# A nanobody against a bacterial DUF433 protein

The target was a bacterial DUF433 domain-containing protein, possibly just one domain of it.

Target sequence: MLTATNIGTLITCSPDVGNGRPMIAGTRTSVSRVVVLYKQGANAEEITRRISHLNLAQVYAALAYYHANRDQIENELAQAEAEYWTLAELHSFATD

The binder was a 112-residue nanobody, numbered sequentially here, not by an antibody scheme.

Starting sequence: EVQLVESGGGLVQAGGSLRLSCVASGIINFIFYQAWYRQPPGNERDWVATIEFGIPDYADSVKGRFTVSRDNAKNTLYLQMNSLEPEDTATYYCWDDYNGIWGQGTLVTVSS

Modelled complex:
């Protein structure tokens, strides 16, 4: 019997964890957290140094998930950024 | 060059409340991952609370007593601490994952 890791189990999308966001199984780390660092130019090894409780398998699984589900993840990031700029603009307008 | 400045720490009686603030110098984007950690005297730094895309998460030891929140317009991360206990005594640090930086810390002392 093989005891190899089923790579598909490294990412979980359960409503009970992270409000249904894609998460790295067994951790409180979201796929999006890994993706943000990746988009800044970090490679997997740099990401494991930055998020030191993750190993390379977990980081690569998160990145593979991102590339397989780019539209979903990119839309989440874009919506969050748009909401930030809207609030910042309202604050600037209201306080200046 | 971004710096984080915590404030709001101090001496408080058990059962009391404090609100910590973490203000960024200049404009930074708090939309991704920010967290509060604490380091009790003589102990390792422990995770307290996280906020990511507006979704909070808490260590079991503080759940129900602490609330993390963010005011993106003021570039400020907050930690509301209620029902404080002596074991909450620590230096509290904010962490901004996007820039990979810590604040300097603010000391909270809870007396019995």
């Amino acid at each position: 019997m093989l005891t190899a890791t089923n790579i598909g189990t490294l990412i979980t999308c359960s409503p009970d964890v992270g409000n249904g966001r894609p998460m790295i199984a067994g951790t409180r780390t979201s796929v999006s957290r890994v993706v943000v660092l990746y988009k800044q130019g970090a490679n997997a090894e740099e990401i494991t140094r930055r998020i030191s409780h993750l190993n390379l398998a977990q980081v690569y699984a998160a990145l593979a998930y991102y590339h397989a589900n780019r539209d979903q993840i990119e839309n989440e990031l874009a919506q969050a950024e748009a909401e930030y700029w809207t609030l910042a603009e309202l604050h600037s307008f209201a306080t200046d | 060059e971004v710096q984080l400045v915590e404030s709001g720490g101090g001496l408080v009686q058990a059962g009391g409340s404090l609100r910590l603030s973490c203000v960024a110098s200049g404009i930074i984007n708090f939309i991704f991952y920010q967290a509060w950690y604490r380091q009790p005297p003589g102990n390792e730094r422990d995770w307290v609370a996280t906020i990511e895309f507006g979704i909070p998460d808490y260590a079991d030891s503080v759940k129900g007593r602490f609330t993390v929140s963010r005011d993106n317009a003021k570039n400020t991360l907050y930690l509301q601490m209620n029902s404080l206990e002596p074991e909450d005594t620590a230096t509290y640090y904010c962490w901004d994952d996007y820039n990979g930086i810590w604040g300097q810390g603010t000391l909270v002392t809870v007396s019995s």

The target's site had a basic region, including Arg21, Arg28, Arg33 and Arg50, and a largely nonpolar helical surface around Val36, Leu77, Ala80 and Tyr84. The nanobody's CDR2 and CDR3 loops brought acidic side chains to the former, while CDR1 lay against the latter.

All structures and binding effects below were computed, and none is an experimental finding. Each round mutated the incumbent, the best design up to that point.

## Round 1: N29F, E52D, D97Y

Asn29 in CDR1 rested on target Tyr84. Glu52 in CDR2 paired with Arg21 and hydrogen-bonded to Ser30 and the Arg33 backbone, while Asp97 in CDR3 paired with Arg33. The variant was predicted to bind far less avidly than the incumbent. No reliable pose emerged. Removing the countercharge to Arg33 was a plausible cause, although the mutations could not be separated.

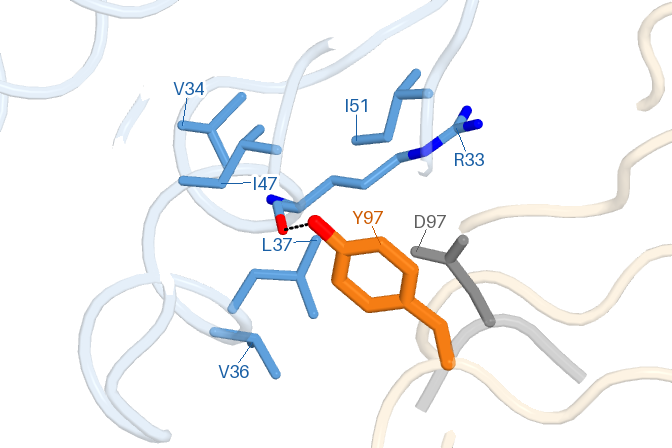
D97Y near target Arg33, Val36 and Leu37, with the old side chain gray, the new one orange and target residues blue. In every panel, a dashed line is a polar contact in that particular model; the text follows the consensus of the predictions, so the two can differ.

## Round 2: I28T, G100E

Ile28 in CDR1 only grazed target Tyr84, as Gly100 in CDR3 did Arg50. Predicted binding was enhanced, and this variant became the incumbent. Glu100 formed a salt bridge with Arg50, Thr28 brushed Trp85, and the binder's Phe30 settled against Glu81, Tyr84 and Trp85. The new charge pair offered the simplest explanation, though the CDR1 rearrangement may have contributed.

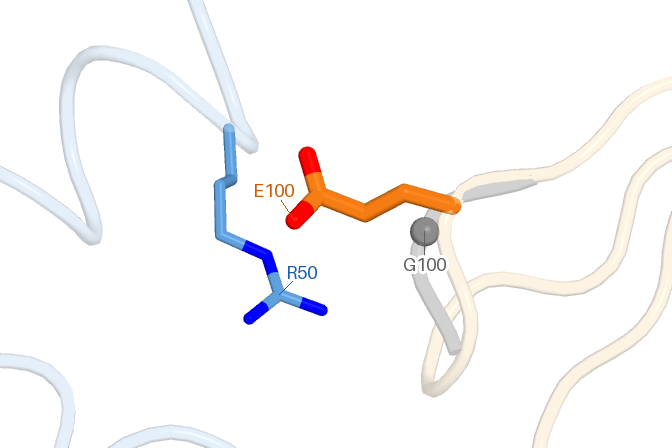
G100E beside target Arg50.

## Round 3: D57P, Y98F

Asp57 in CDR2 formed a salt bridge with target Arg28. Tyr98 in CDR3 packed against Val36 and Gln40, with backbone hydrogen bonds to Gln40 and Arg50. The prediction flagged a large affinity loss, and the variant could not be placed with confidence. Proline removes the charge and constrains the backbone, making it the likelier culprit.

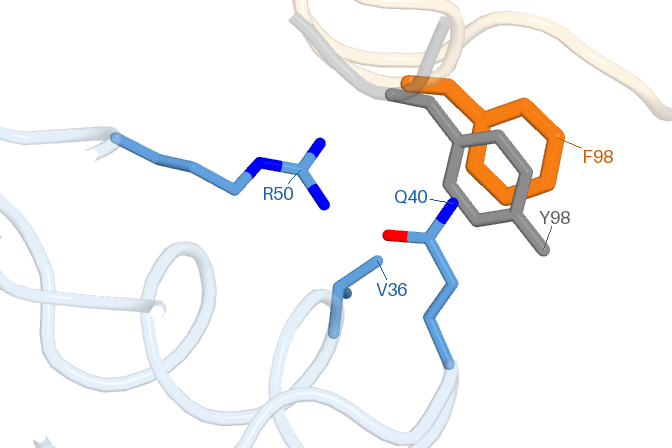
Y98F, laid onto the earlier design's pose, near target Val36, Gln40 and Arg50.

## Round 4: I31P, D97E

Ile31 in CDR1 lay on target Tyr84, and Asp97 paired with Arg33. Here the mutations raised predicted binding, and both were retained. Pro31 still lay on Tyr84, while Glu97 preserved the salt bridge and also packed along Arg33. Glutamate's extra methylene may have improved the fit, and proline may have stiffened the loop.

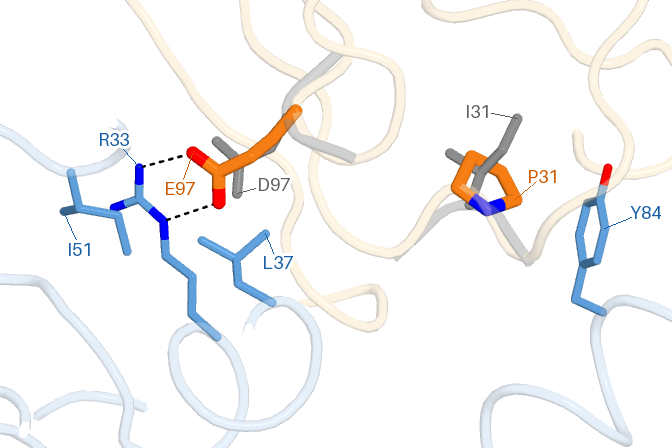
D97E and I31P with target Arg33, Leu37, Ile51 and Tyr84.

## Round 5: F32G, I55V, Y98F

Phe32 in CDR1 touched target Arg33 and Val36, Ile55 in CDR2 touched Asn19 and Arg21, and Tyr98 lay against Val36 and Gln40. This variant was expected to bind less avidly than the incumbent. Gly32 made no lasting contact, Val55 kept its partners, and Phe98 packed against Arg33, Val36 and Leu37. The binder's Asp60 also lost a salt bridge to Arg28, so no single cause stood out.

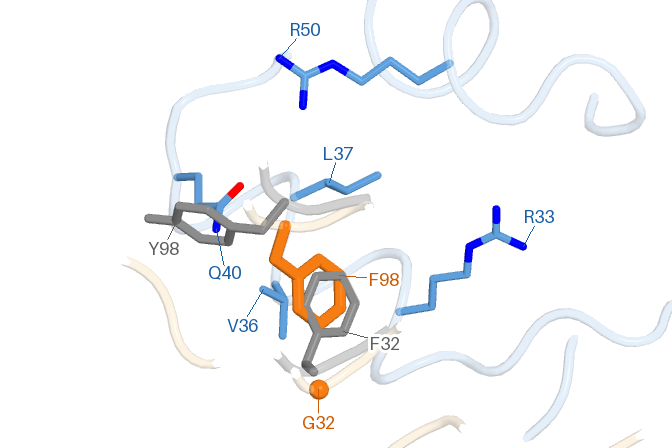
Y98F and F32G with target Arg33, Val36, Leu37 and Gln40.

## Round 6: F30G, F32G, Y98F

Phe30 in CDR1 covered target Ala80, Glu81 and Tyr84, while Phe32 and Tyr98 both touched Val36. Modelled binding was greatly diminished. Phe98 stayed on Val36 and Gln40, but Gly30 hardly reached Tyr84 and Gly32 had no stable partner. Losing both CDR1 rings at once probably sacrificed too much packing.

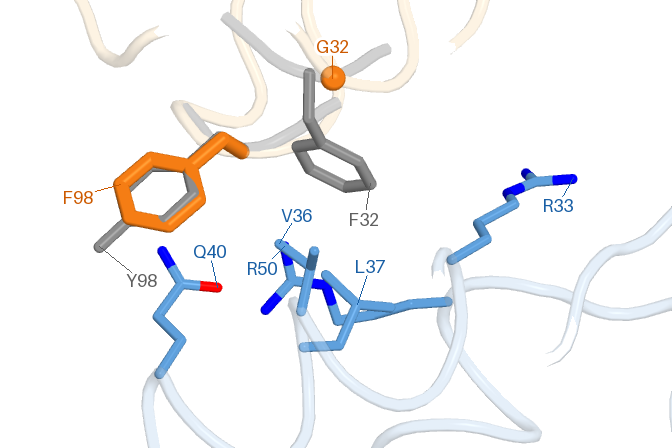
Y98F and F32G near target Arg33, Val36, Gln40 and Arg50.

## Round 7: N29L, F30G, Y98F

Asn29 by now only skimmed target Tyr84 and Trp85; Phe30 and Tyr98 sat as before. The prediction flagged an affinity gain, and this variant took over as incumbent. The pose shifted: Leu29 and Gly30 made only glancing contacts, but the binder's Thr28 packed against Tyr84, Leu87 and Ala88, and Phe98 reached Tyr84. Dropping one ring may have let CDR1 reseat along the helix. Since round 6 shared F30G and Y98F, the difference lay in keeping Phe32, adding Leu29, or both.

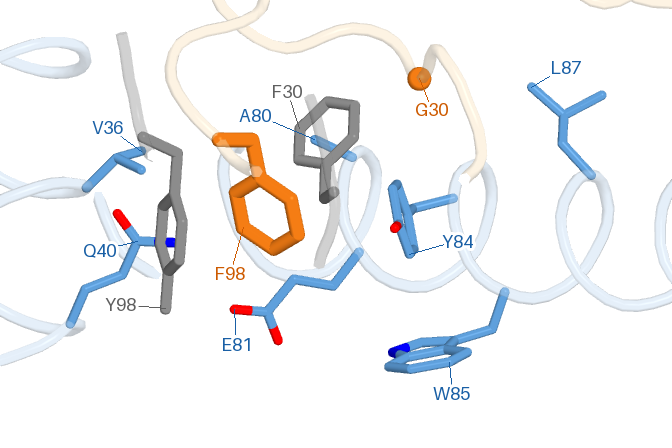
Y98F and F30G with target Val36, Gln40, Tyr84 and Leu87.

## Round 8: Q34V, I55V

Gln34 in CDR1 had no persistent target contact, whereas Ile55 lay against Asn19 and Arg21. Here the pair lowered predicted binding. Val34 remained off the interface, Val55 touched only Asn19, and the binder's Arg70 lost its salt bridge to Glu83. Valine may have been too short at 55, though an indirect effect from position 34 was also possible.

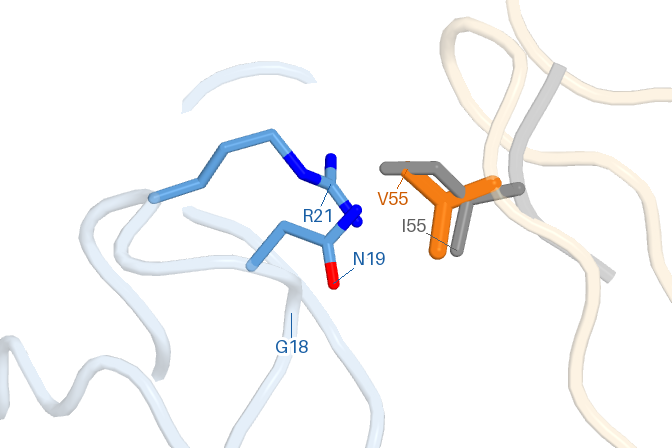
I55V beside target Gly18, Asn19 and Arg21.

## Round 9: E97R, F98E

Glu97 paired with target Arg33 and touched Leu37, while Phe98 packed against Val36, Gln40 and Tyr84. The variant was predicted to bind much less avidly than the incumbent and yielded no trustworthy pose. Both mutations appeared mismatched, one turning a positive charge toward an arginine and the other putting a carboxylate on a largely nonpolar patch.

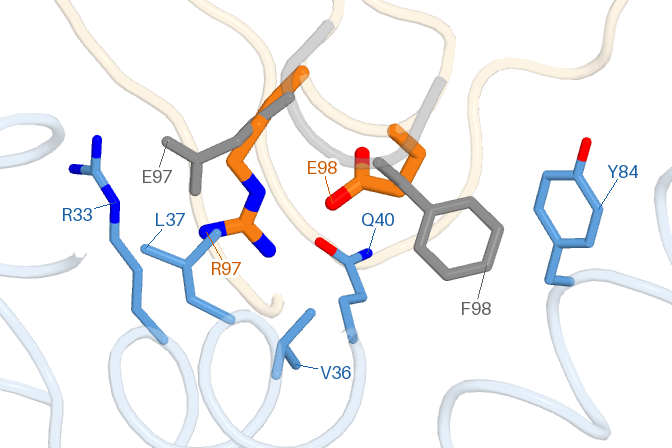
E97R and F98E with target Arg33, Val36, Gln40 and Tyr84.

## Round 10: F98S, E100Q

Phe98 occupied that same patch, and Glu100 paired with target Arg50. Computed binding was sharply diminished. Ser98 offered only a hydrogen bond to Gln40, and Gln100 touched Arg50 without a salt bridge. Polar contacts apparently could not replace a ring and a charge together.

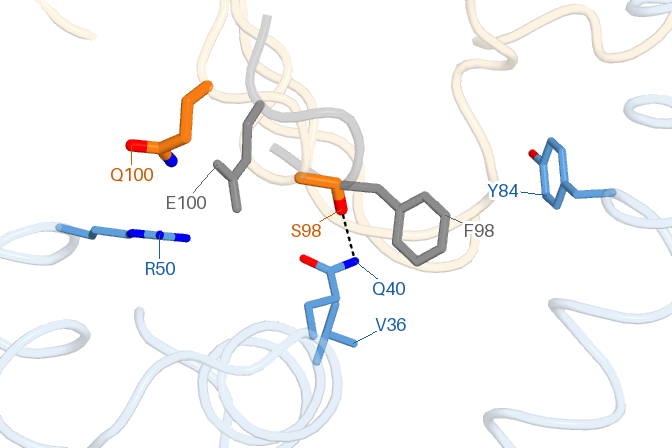
F98S and E100Q with target Val36, Gln40, Arg50 and Tyr84.

## Round 11: G30E, E100T

Gly30 lay lightly against target Tyr84 and Leu87, and Glu100 held Arg50. A large affinity loss was flagged in the prediction. Glu30 came close to the target's Glu81, Thr100 scarcely met Arg50, and the binder's Thr28 lost much of its hold. Repulsion and the missing salt bridge probably compounded each other.

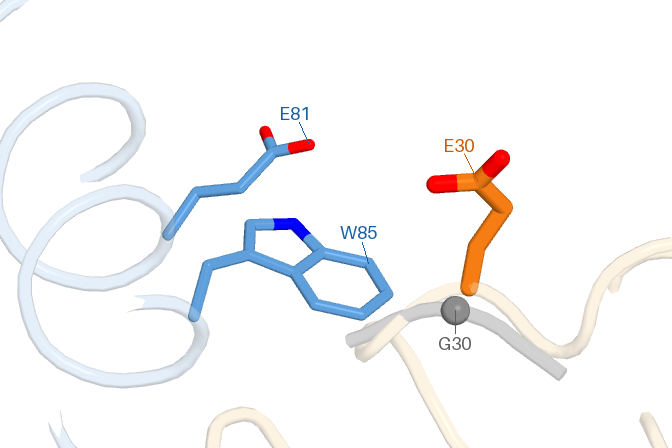
G30E near target Glu81 and Trp85, with the old binder laid onto the new pose.

## Round 12: P31E, Y33L

Pro31 packed against target Ala80, Glu83 and Tyr84, and Tyr33 in CDR1 lay on Arg33. Here modelled binding fell steeply. Leu33 still touched Arg33, but Glu31 approached Glu83, and the binder's Phe32 left Glu81 and Tyr84. Again an acid near the acidic helix was suspect, although leucine also forfeits any attraction between an aromatic ring and arginine.

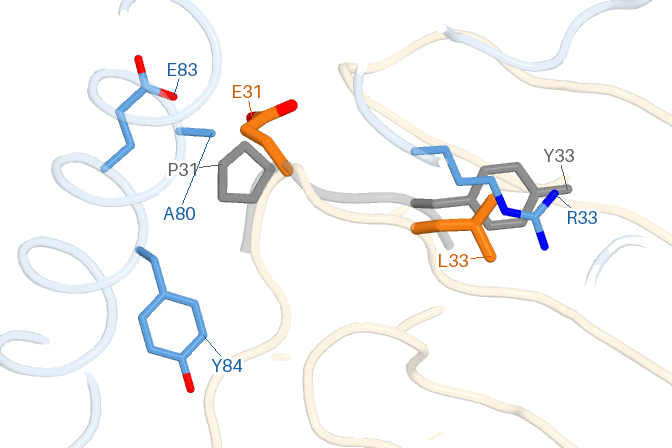
P31E and Y33L with target Arg33, Ala80, Glu83 and Tyr84.

## Round 13: T28V, F98S

Thr28 packed against target Tyr84, Leu87, Ala88 and His91 and hydrogen-bonded to His91; Phe98 spanned Val36, Gln40 and Tyr84. The variant was expected to bind far less avidly than the incumbent. Val28 kept the packing and added Phe93 but lacked the hydrogen bond, while Ser98 only brushed Gln40. With round 10, this suggested that serine was too small at 98, leaving valine's own effect unresolved.

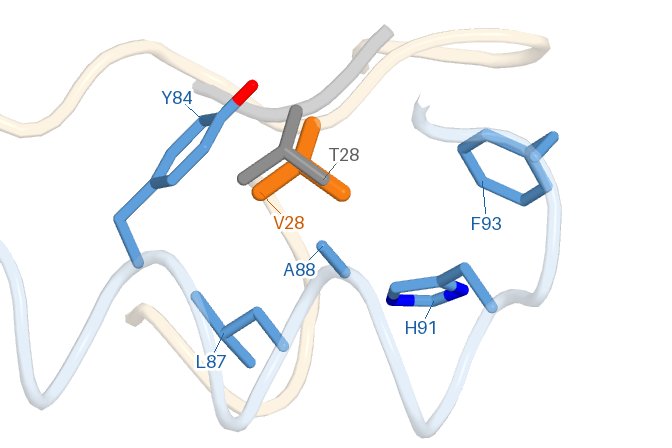
T28V among target Tyr84, Leu87, Ala88, His91 and Phe93.

## Round 14: P31Y, F32H

Pro31 and Phe32 both lay on target Ala80 and Tyr84, with Pro31 also touching Glu83 and Phe32 touching Val36 and Glu81. Predicted binding was severely diminished. Tyr31 retained only Ala80, and His32 only Val36. A bulkier residue beside a more polar one seemingly spoiled the loop's fit against the helix.

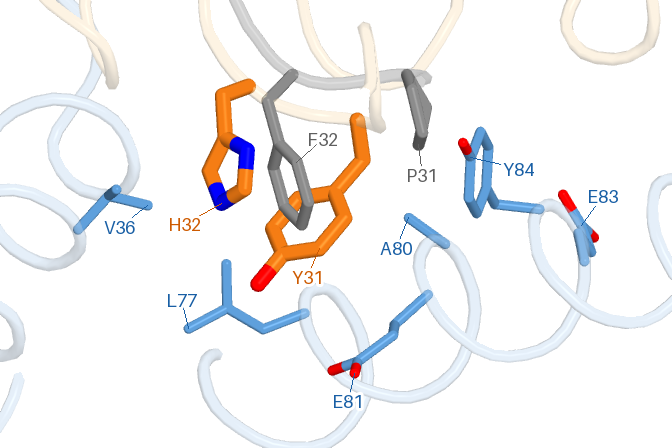
F32H and P31Y with target Val36, Ala80, Glu83 and Tyr84.

## Round 15: F32I, F98W

The binder's Phe32 and Phe98 shared target Val36 and Tyr84. The prediction flagged an affinity loss. In a shifted pose, Ile32 touched only Ala80, Trp98 packed against Val36, Glu81 and Tyr84, and the binder's Glu52 lost its salt bridge to Arg21. Shape evidently mattered as well as hydrophobicity, perhaps because the larger indole displaced the binder.

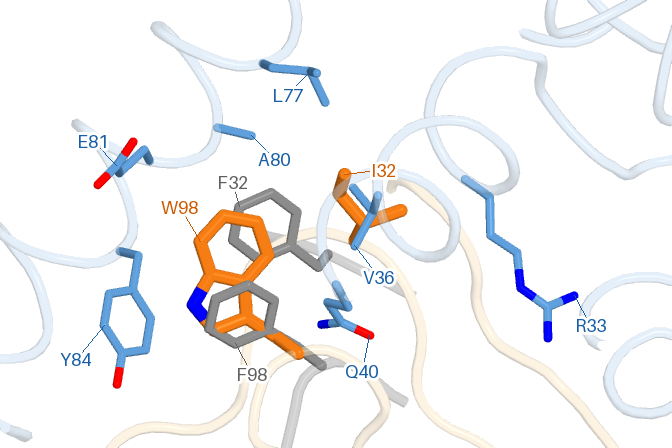
F98W and F32I with target Val36, Ala80, Glu81 and Tyr84.

## Round 16: F32G, E52D

Phe32 lay against target Val36, Ala80, Glu81 and Tyr84, while Glu52 engaged Arg21 and Ser30. Here predicted binding held about steady, and the incumbent remained. Gly32 lost contact, but Asp52 kept both partners and added a backbone hydrogen bond to Arg21, and the binder's Phe53 reached Val36. These gains may have offset the missing ring, which was therefore not indispensable.

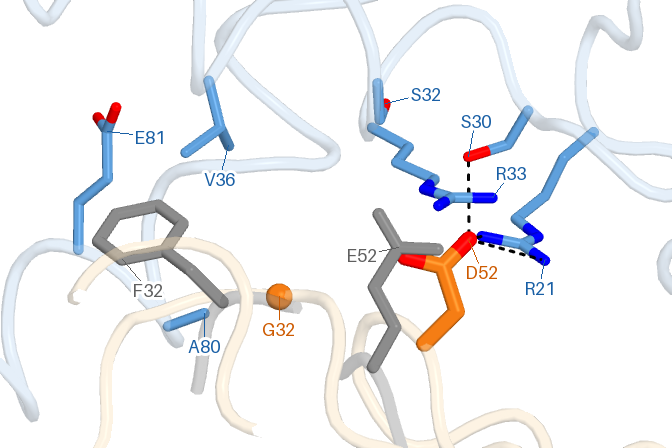
E52D and F32G with target Arg21, Ser30, Val36 and Ala80.

## The resulting design

The best design came from round 7 and carried I28T, N29L, F30G, I31P, D97E, Y98F and G100E. It was predicted to bind far better than the starting nanobody, with a confidently modelled interface.

Final sequence: EVQLVESGGGLVQAGGSLRLSCVASGITLGPFYQAWYRQPPGNERDWVATIEFGIPDYADSVKGRFTVSRDNAKNTLYLQMNSLEPEDTATYYCWDEFNEIWGQGTLVTVSS

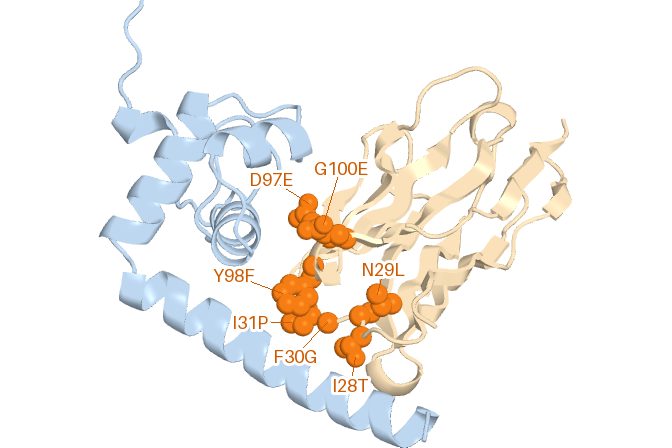
The final complex, with the target pale blue, the binder pale orange and side chains that differ from the start as orange spheres.

## What the target wants from a binder

The predictions favored acids facing the target's arginines: binder position 52 for Arg21, 57 and 60 for Arg28, 97 for Arg33 and 100 for Arg50. Along the helical surface, they favored a compact CDR1 with Thr28, Gly30 and Pro31, and phenylalanine at 98 across Val36 and Tyr84. Phe32, Phe53 and Ile55 added packing, though Phe32 could be spared alongside E52D. Framework Arg70 paired with target Glu83.

The models disfavored variants that removed the acids at 57, 97 or 100, placed acids at 30 or 31 near the target's Glu81 and Glu83, or made position 98 small or charged. Because mutations always came in groups, these preferences remained inferences from combinations.